Student: What is the target here, and where does the design start?

Tutor: The target is a RelE/ParE family toxin from Alphaproteobacteria, the toxin half of a type II toxin-antitoxin system. The binder is an antibody Fv, with a heavy chain (HC) and a light chain (LC). No binding has been measured here: every structure and every outcome is a computed prediction.

Student: Then these are the two sequences, with residues numbered sequentially along each chain.

Target: MSYRLSDRAAIELLELLQESIGRFGVHQAARYRASMERAFVLLAENPRIARGRDELVSRARAYRHQAHMIVYREEGDGILIIRLPHARSDWLNDPD
Starting antibody: VH: EVQLVESGGGLVQPGGSLRLSCAASGFILEIFFIHWVRQAPGKGLEWVASIISLYDRTSYADSVKGRFTISADTSKNTAYLQMNSLRAEDTAVYYCARVLITRRGAPLDYWGQGTLVTVSS VL: DIQMTQSPSSLSASVGDRVTITCRASQSIGNALAWYQQKPGKAPKLLIYSASNLQSGVPSRFSGSRSGTDFTLTISSLQPEDFATYYCQQENKYPPWYATFGQGTKVEIK

Co-folded model of the target and the binder:
Amino acid sequence: MSYRLSDRAAIELLELLQESIGRFGVHQAARYRASMERAFVLLAENPRIARGRDELVSRARAYRHQAHMIVYREEGDGILIIRLPHARSDWLNDPD
Amino acid sequence: EVQLVESGGGLVQPGGSLRLSCAASGFILEIFFIHWVRQAPGKGLEWVASIISLYDRTSYADSVKGRFTISADTSKNTAYLQMNSLRAEDTAVYYCARVLITRRGAPLDYWGQGTLVTVSS
Amino acid sequence: DIQMTQSPSSLSASVGDRVTITCRASQSIGNALAWYQQKPGKAPKLLIYSASNLQSGVPSRFSGSRSGTDFTLTISSLQPEDFATYYCQQENKYPPWYATFGQGTKVEIK
């Protein structure tokens, strides 16, 4: 079971880590990074834990992880992480 | 304070090799894209290569593919550019710069002072 | 491949002049364009990112704008320290694997 990040999701992860270090320091950012990566593993092992969403591209799902949403779909025997928007943003109207 | 310091430039004959270093301080190199950008004497800026260590991803300009290799050692907070099969047109000042990812854009917000590479017979 | 075309390649101006430099992208890049200032023997310095956002510490006489694929750097009142070469750069946030620079515009004292 594995996960992969799209180019956009990878950049969004870098952005949130850089922001987290600036706001909360290195130790808090490291904890959030680790918990996010654990959520990626959980979703790769249980891809259908979140419901499919008709308002997203075919087979896309969204899982809340603290301040962010993990937008993903099944890919092979794992998942592709498509987006990592802030949970309180208008992410449903910013596809891709 | 954020700093990037290049080193390893010098005079080399065509066909030779050099390794450039980009020592970063004041930030965690692993989570930033690092670009190498060169400038031939009297010429403009040319992007050469980039790395993001977190994802172990690299990319190269066509002019250097197969000859140059970008890498990083995150334990030393340092990026490297291994330059092989050097040609006269590789003569330039080589800068390293970091990409700051913001909500609005992804500019090169800090640059080193550069290291001169001269490829001459 | 995206090409960035700067114009003019050089210009002469006096202190106090309004100076305008243009950069055109060969295809749509949205607002993903940065402007840099470079003085002889020095590294480039970021002035403007995302077409119009002024970098911290850059004087307010610098501004940037976009119309379609045309981008403009404006210096409202040229100062002695502004004689330099200016570069535009496609910054592409998703993802920033590549950086494409314009050929530069040299601003010289008249």

Which part of the target does the antibody face?

Tutor: Mostly helices. The target's Ile11, Leu14, Leu17, Ile21 and Val26 offer a greasy surface, fringed by charged Asp7, Arg8, Glu12, Glu15 and Arg33. In the starting model, HC Ile28, Ile31, Phe33, Ile52, Leu54 and Ile101 cover greasy parts. HC Glu30 pairs with the target's Arg33, HC Arg57 with Asp7, and LC Lys93 with Glu15. This design is the first reference; a variant replaces it only if it is predicted to bind better.

Student: Begin with LC p.Pro95Ser, in CDR-L3. Proline is rigid and greasy; serine is small and polar. What happens?

Tutor: It is a predicted gain, so Ser95 enters the reference. Pro95 rests against the target's Asp7 and Ile11, whereas Ser95 has no steady contact, and LC Lys93 also loses its packing on Ile11. The lost contacts don't explain the gain; relief from proline's rigidity is one possible inference.

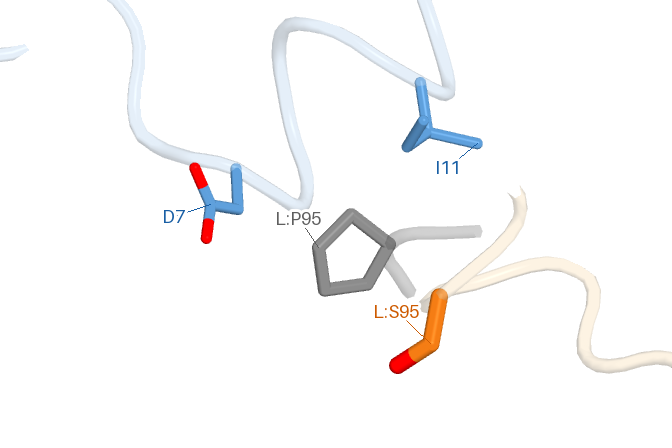
Close-up of LC p.Pro95Ser, with the old side chain in gray, the new one in orange and the target's Asp7 and Ile11 in blue. Throughout, dashed lines are the polar contacts of just the one model drawn; the text goes by what most predictions agree on, which may be fewer bonds.

Student: Now two mutations together: HC p.Ile31Met in CDR-H1 and LC p.Tyr94Leu in CDR-L3. Both new side chains are greasy and flexible.

Tutor: The pair is predicted to impair binding, and the reference stays. Ile31 packs on the target's Leu17 and Gln18; Met31 keeps only its backbone hydrogen bond to Gln18. Tyr94 packs on Arg8 and Ile11, but Leu94 makes only fleeting contact with them. Less packing probably contributes, though the two effects can't be separated.

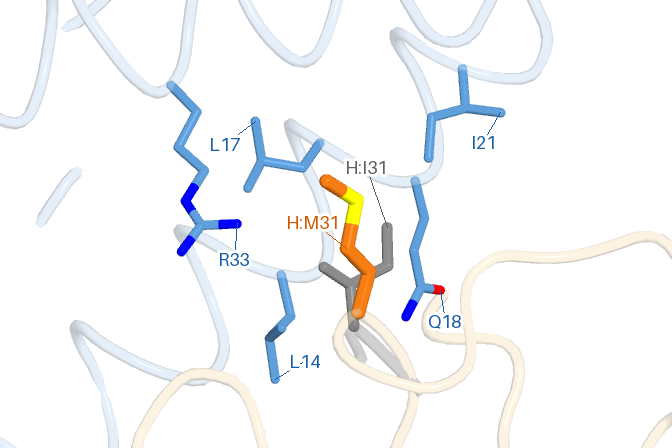
Close-up of HC p.Ile31Met, with the target's Leu14, Leu17, Gln18, Ile21 and Arg33.

Student: What about HC p.Tyr55Arg, in CDR-H2? It trades an aromatic ring for a long, positive chain.

Tutor: That is a predicted loss. Tyr55 packs on the target's Ala10 and Leu14; Arg55 keeps Ala10 but drops Leu14. A charged group is likely a poor partner for a greasy leucine.

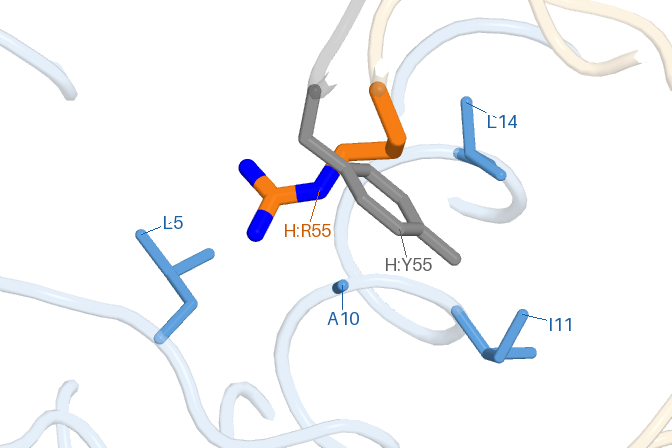
Close-up of HC p.Tyr55Arg, with the target's Leu5, Ala10, Ile11 and Leu14.

Student: And at the same position, HC p.Tyr55Val, which is greasy but small?

Tutor: Valine is also predicted to impair binding. Val55 still touches Ala10 but not Leu14, and LC Tyr94 loses its packing on Ile11. HC Arg57 gains a hydrogen bond to the backbone of the target's Leu5, evidently without making up the difference. Valine is probably too small to replace the ring.

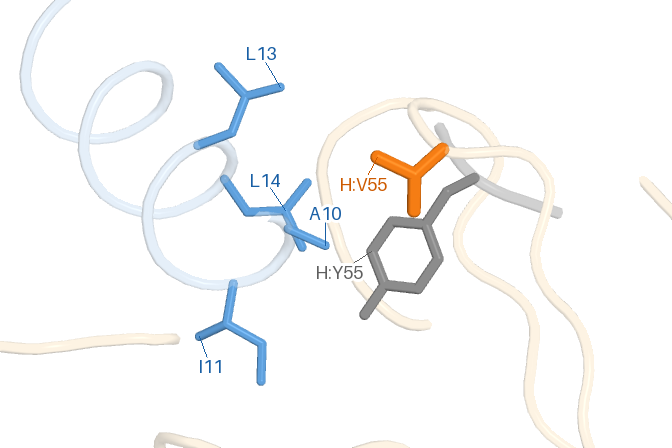
Close-up of HC p.Tyr55Val, with the target's Ala10, Ile11, Leu13 and Leu14.

Student: Consider HC p.Ile31His with HC p.Phe33Trp, both in CDR-H1. One brings polarity, the other a larger ring.

Tutor: Together they give a large predicted loss. His31 gains a hydrogen bond to the target's Arg33 and keeps the backbone one to Gln18, but loses the packing on Leu17 and Gln18. Trp33 holds Leu14 and gives up Ile11. Lost greasy contact is the likely theme, with the blame unassigned between the two.

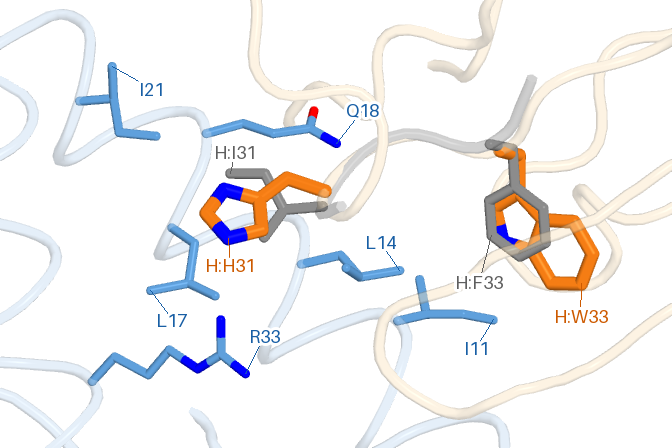
Close-up of HC p.Ile31His and p.Phe33Trp, with the target's Ile11, Leu14, Leu17, Gln18, Ile21 and Arg33.

Student: HC p.Leu54Trp, in CDR-H2, also adds bulk. How does it fare?

Tutor: It is a predicted loss, even though the contacts grow. Leu54 packs on the target's Leu13 and Leu14; Trp54 keeps both and adds Arg33 and Glu37. The contacts don't explain the result. A bulky ring may carry a cost they don't show.

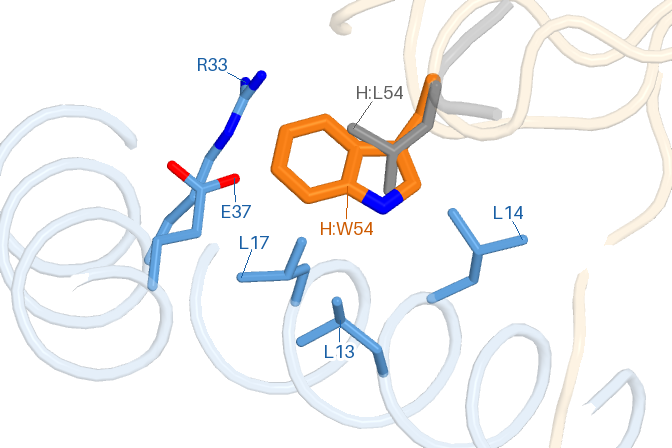
Close-up of HC p.Leu54Trp, with the target's Leu13, Leu14, Leu17, Arg33 and Glu37.

Student: Next, HC p.Phe32Ser in CDR-H1 comes with LC p.Pro96Ile in CDR-L3.

Tutor: This variant is predicted to impair binding. Phe32 packs on the target's Gln18, while Ser32 scarcely reaches it. Pro96 packs on Ile11, and Ile96 finds no steady partner. HC Ile31 and Tyr55 lose packing on Gln18 and Leu14 respectively. New contacts from HC Arg57, LC Lys93 and LC Tyr94 don't offset this. Serine's small size is a plausible factor, but the pair hides each share.

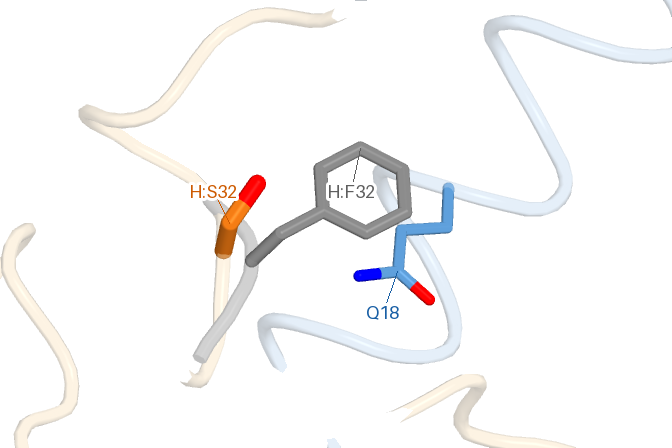
Close-up of HC p.Phe32Ser, with the target's Gln18.

Student: HC p.Phe32Gln stands alone, so it tests that position directly. Could glutamine suit a glutamine?

Tutor: The prediction is a loss. Gln32 does form a hydrogen bond with the target's Gln18, but it replaces the ring's packing, and HC Ile101 loses its own backbone hydrogen bond to Gln18. The swap of partners seems to be a poor trade.

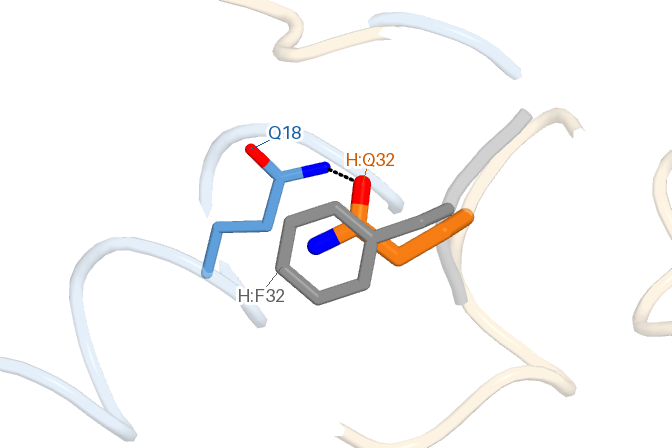
Close-up of HC p.Phe32Gln, with the target's Gln18.

Student: And HC p.Phe32Leu, which stays greasy but has no ring?

Tutor: Binding is again predicted to suffer. Leu32 packs on the target's Leu14 instead of Gln18. HC Ile31 loses its backbone hydrogen bond to Gln18, and HC Tyr55 its packing on Leu14. Greasiness alone apparently doesn't replace the aromatic ring.

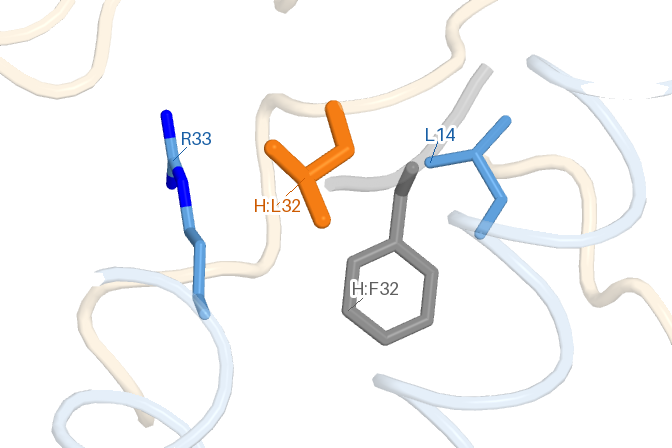
Close-up of HC p.Phe32Leu, the old binder laid onto the new pose, with the target's Leu14 and Arg33.

Student: Take HC p.Ile28Phe with HC p.Phe32Met, both in CDR-H1. One gains a ring as the other loses it.

Tutor: A predicted loss. Phe28 keeps the target's Val26 and adds Ile21, and Met32 still packs on Gln18. Nothing in these contacts accounts for the result. The missing ring at 32 is a suspect, but the variant can't isolate it.

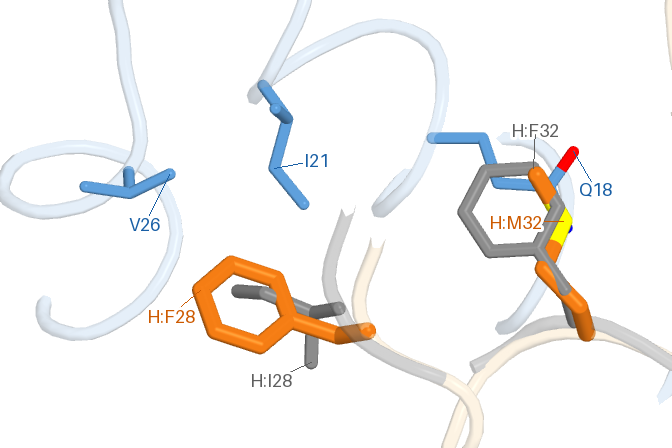
Close-up of HC p.Ile28Phe and p.Phe32Met, with the target's Gln18, Ile21 and Val26.

Student: HC p.Ile31Asn changes position 31 by itself, to a small polar side chain.

Tutor: The predicted loss is large. Asn31 retains the backbone hydrogen bond to the target's Gln18, but the packing on Leu17 and Gln18 disappears. A polar side chain is likely a poor match for Leu17.

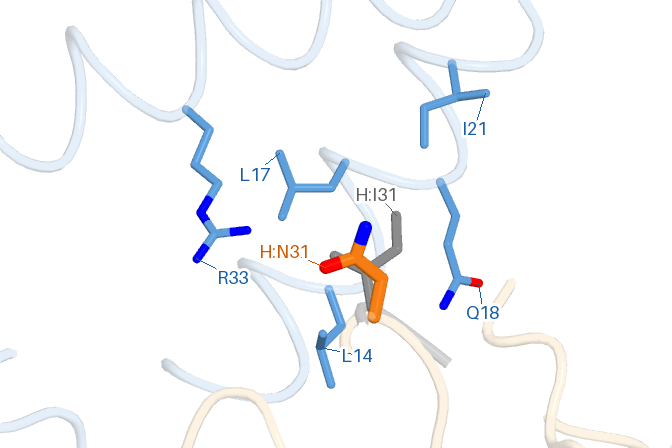
Close-up of HC p.Ile31Asn, with the target's Leu14, Leu17, Gln18, Ile21 and Arg33.

Student: What does HC p.Ile31Lys do, with a long chain and a positive charge?

Tutor: It is predicted to impair binding severely. The model doesn't settle on a trustworthy placement, so its contacts can't be read. Charge beside a greasy patch is a reasonable suspicion, no more.

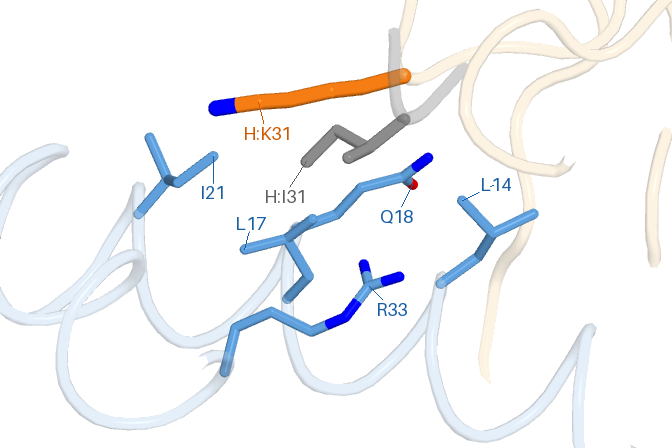
Close-up of HC p.Ile31Lys, with the target's Leu14, Leu17, Gln18, Ile21 and Arg33.

Student: Now HC p.Phe32Glu and HC p.Phe33Leu, neighbours in CDR-H1.

Tutor: The pair brings a large predicted loss. Glu32 packs on and hydrogen-bonds with the target's Gln18, but Leu33 has no steady contact where Phe33 packs on Ile11 and Leu14. HC Ile31 loses its backbone hydrogen bond to Gln18, and HC Leu54 shifts from Leu14 to Arg33. Losing both rings probably matters, in unknown proportions.

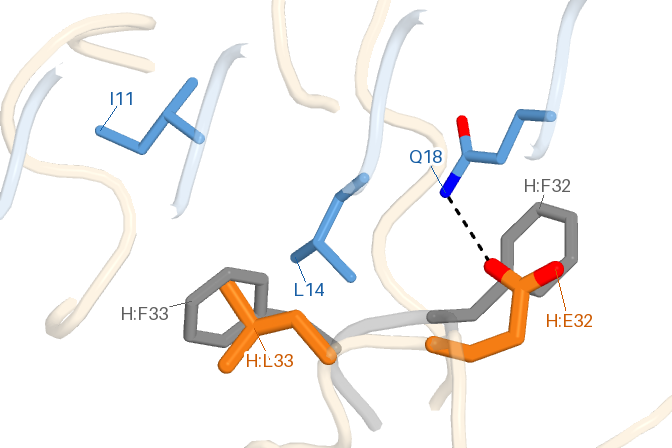
Close-up of HC p.Phe32Glu and p.Phe33Leu, with the target's Ile11, Leu14 and Gln18.

Student: LC p.Glu91Asp, in CDR-L3, keeps the negative charge on a shorter side chain. Does that matter?

Tutor: It is predicted to improve binding, so Asp91 joins Ser95 in the reference. Neither Glu91 nor Asp91 steadily touches the target. However, LC Tyr94 gains a hydrogen bond to the target's Glu12, so the benefit may be indirect.

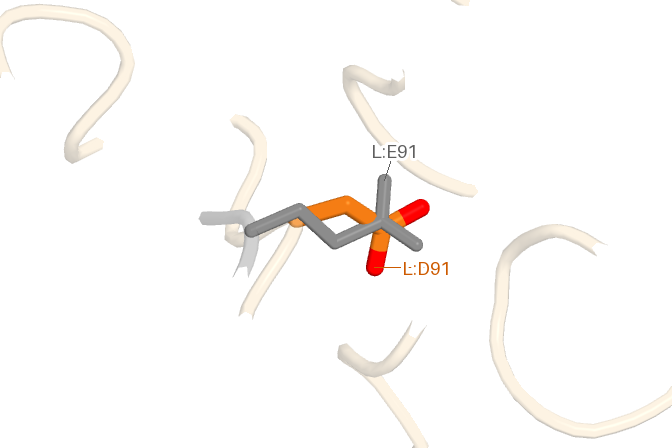
Close-up of LC p.Glu91Asp, with no target residue close enough to be drawn.

Student: HC p.Phe33Tyr in CDR-H1 comes with LC p.Trp97Asp in CDR-L3. The first adds a hydroxyl; the second swaps a big ring for a small acid.

Tutor: Together they are a predicted gain, and both enter the reference. Tyr33 packs on the target's Leu14, as Phe33 does. Trp97 packs on Asp7 and Ile11, while Asp97 has no steady contact. HC Ile31 gains packing on Ile21, and HC Tyr55 on Leu5. Those new contacts may help, but neither mutation can be credited alone.

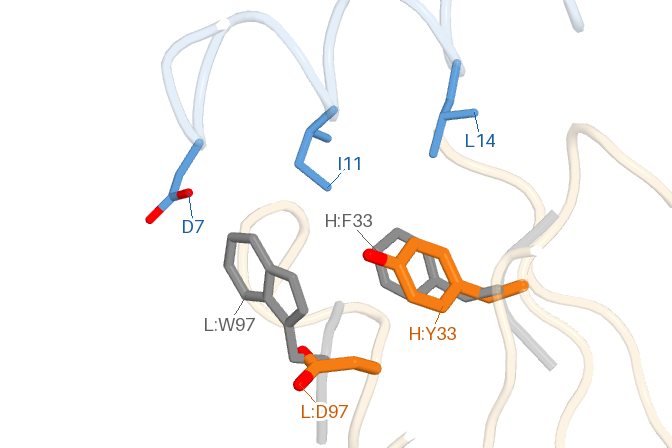
Close-up of HC p.Phe33Tyr and LC p.Trp97Asp, with the target's Asp7, Ile11 and Leu14.

Student: So which design comes out best overall?

Tutor: The current reference, carrying HC p.Phe33Tyr and LC p.Glu91Asp, p.Pro95Ser and p.Trp97Asp. Its predicted gain over the start is large, and its modelled interface is confident.

Best design: VH: EVQLVESGGGLVQPGGSLRLSCAASGFILEIFYIHWVRQAPGKGLEWVASIISLYDRTSYADSVKGRFTISADTSKNTAYLQMNSLRAEDTAVYYCARVLITRRGAPLDYWGQGTLVTVSS VL: DIQMTQSPSSLSASVGDRVTITCRASQSIGNALAWYQQKPGKAPKLLIYSASNLQSGVPSRFSGSRSGTDFTLTISSLQPEDFATYYCQQDNKYSPDYATFGQGTKVEIK

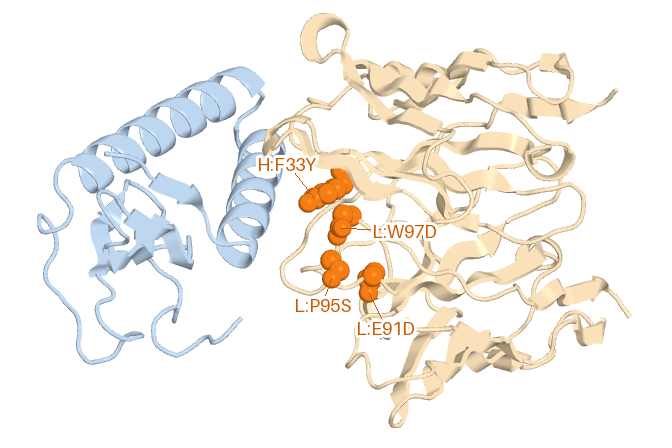
The whole complex, target in pale blue and binder in pale orange, with the side chains that differ from the start as orange spheres.

Student: What does this target want from a binder, then?

Tutor: The predictions favor a greasy, well-packed heavy chain framed by charge pairs. At HC 31, keep isoleucine against Leu17 and Gln18: asparagine and lysine each fail badly alone, and methionine and histidine lose in pairs. At HC 32, keep phenylalanine on Gln18, since every replacement tried ranks lower, glutamine and leucine on their own. At HC 55, keep tyrosine, whose ring reaches Leu14; arginine and valine don't. At HC 54, leucine is preferred to tryptophan.

HC 33 seems to want a ring of moderate size, tyrosine or phenylalanine, though it is only ever changed alongside another position. HC Glu30, HC Arg57 and LC Lys93 keep their charge pairs with Arg33, Asp7 and Glu15 in the best model, but no variant tests them.

The light chain is more tolerant. Serine at 95 and aspartate at 91 are each favored without touching the target steadily, and aspartate at 97 is favored only as part of a pair. LC Tyr94 and Pro96 are worth keeping, with less certainty, because their replacements are tested only in pairs. Above all, avoid polar or charged side chains facing Leu17, and don't assume that more contacts mean a better predicted binder: HC Trp54 adds contacts and still ranks lower.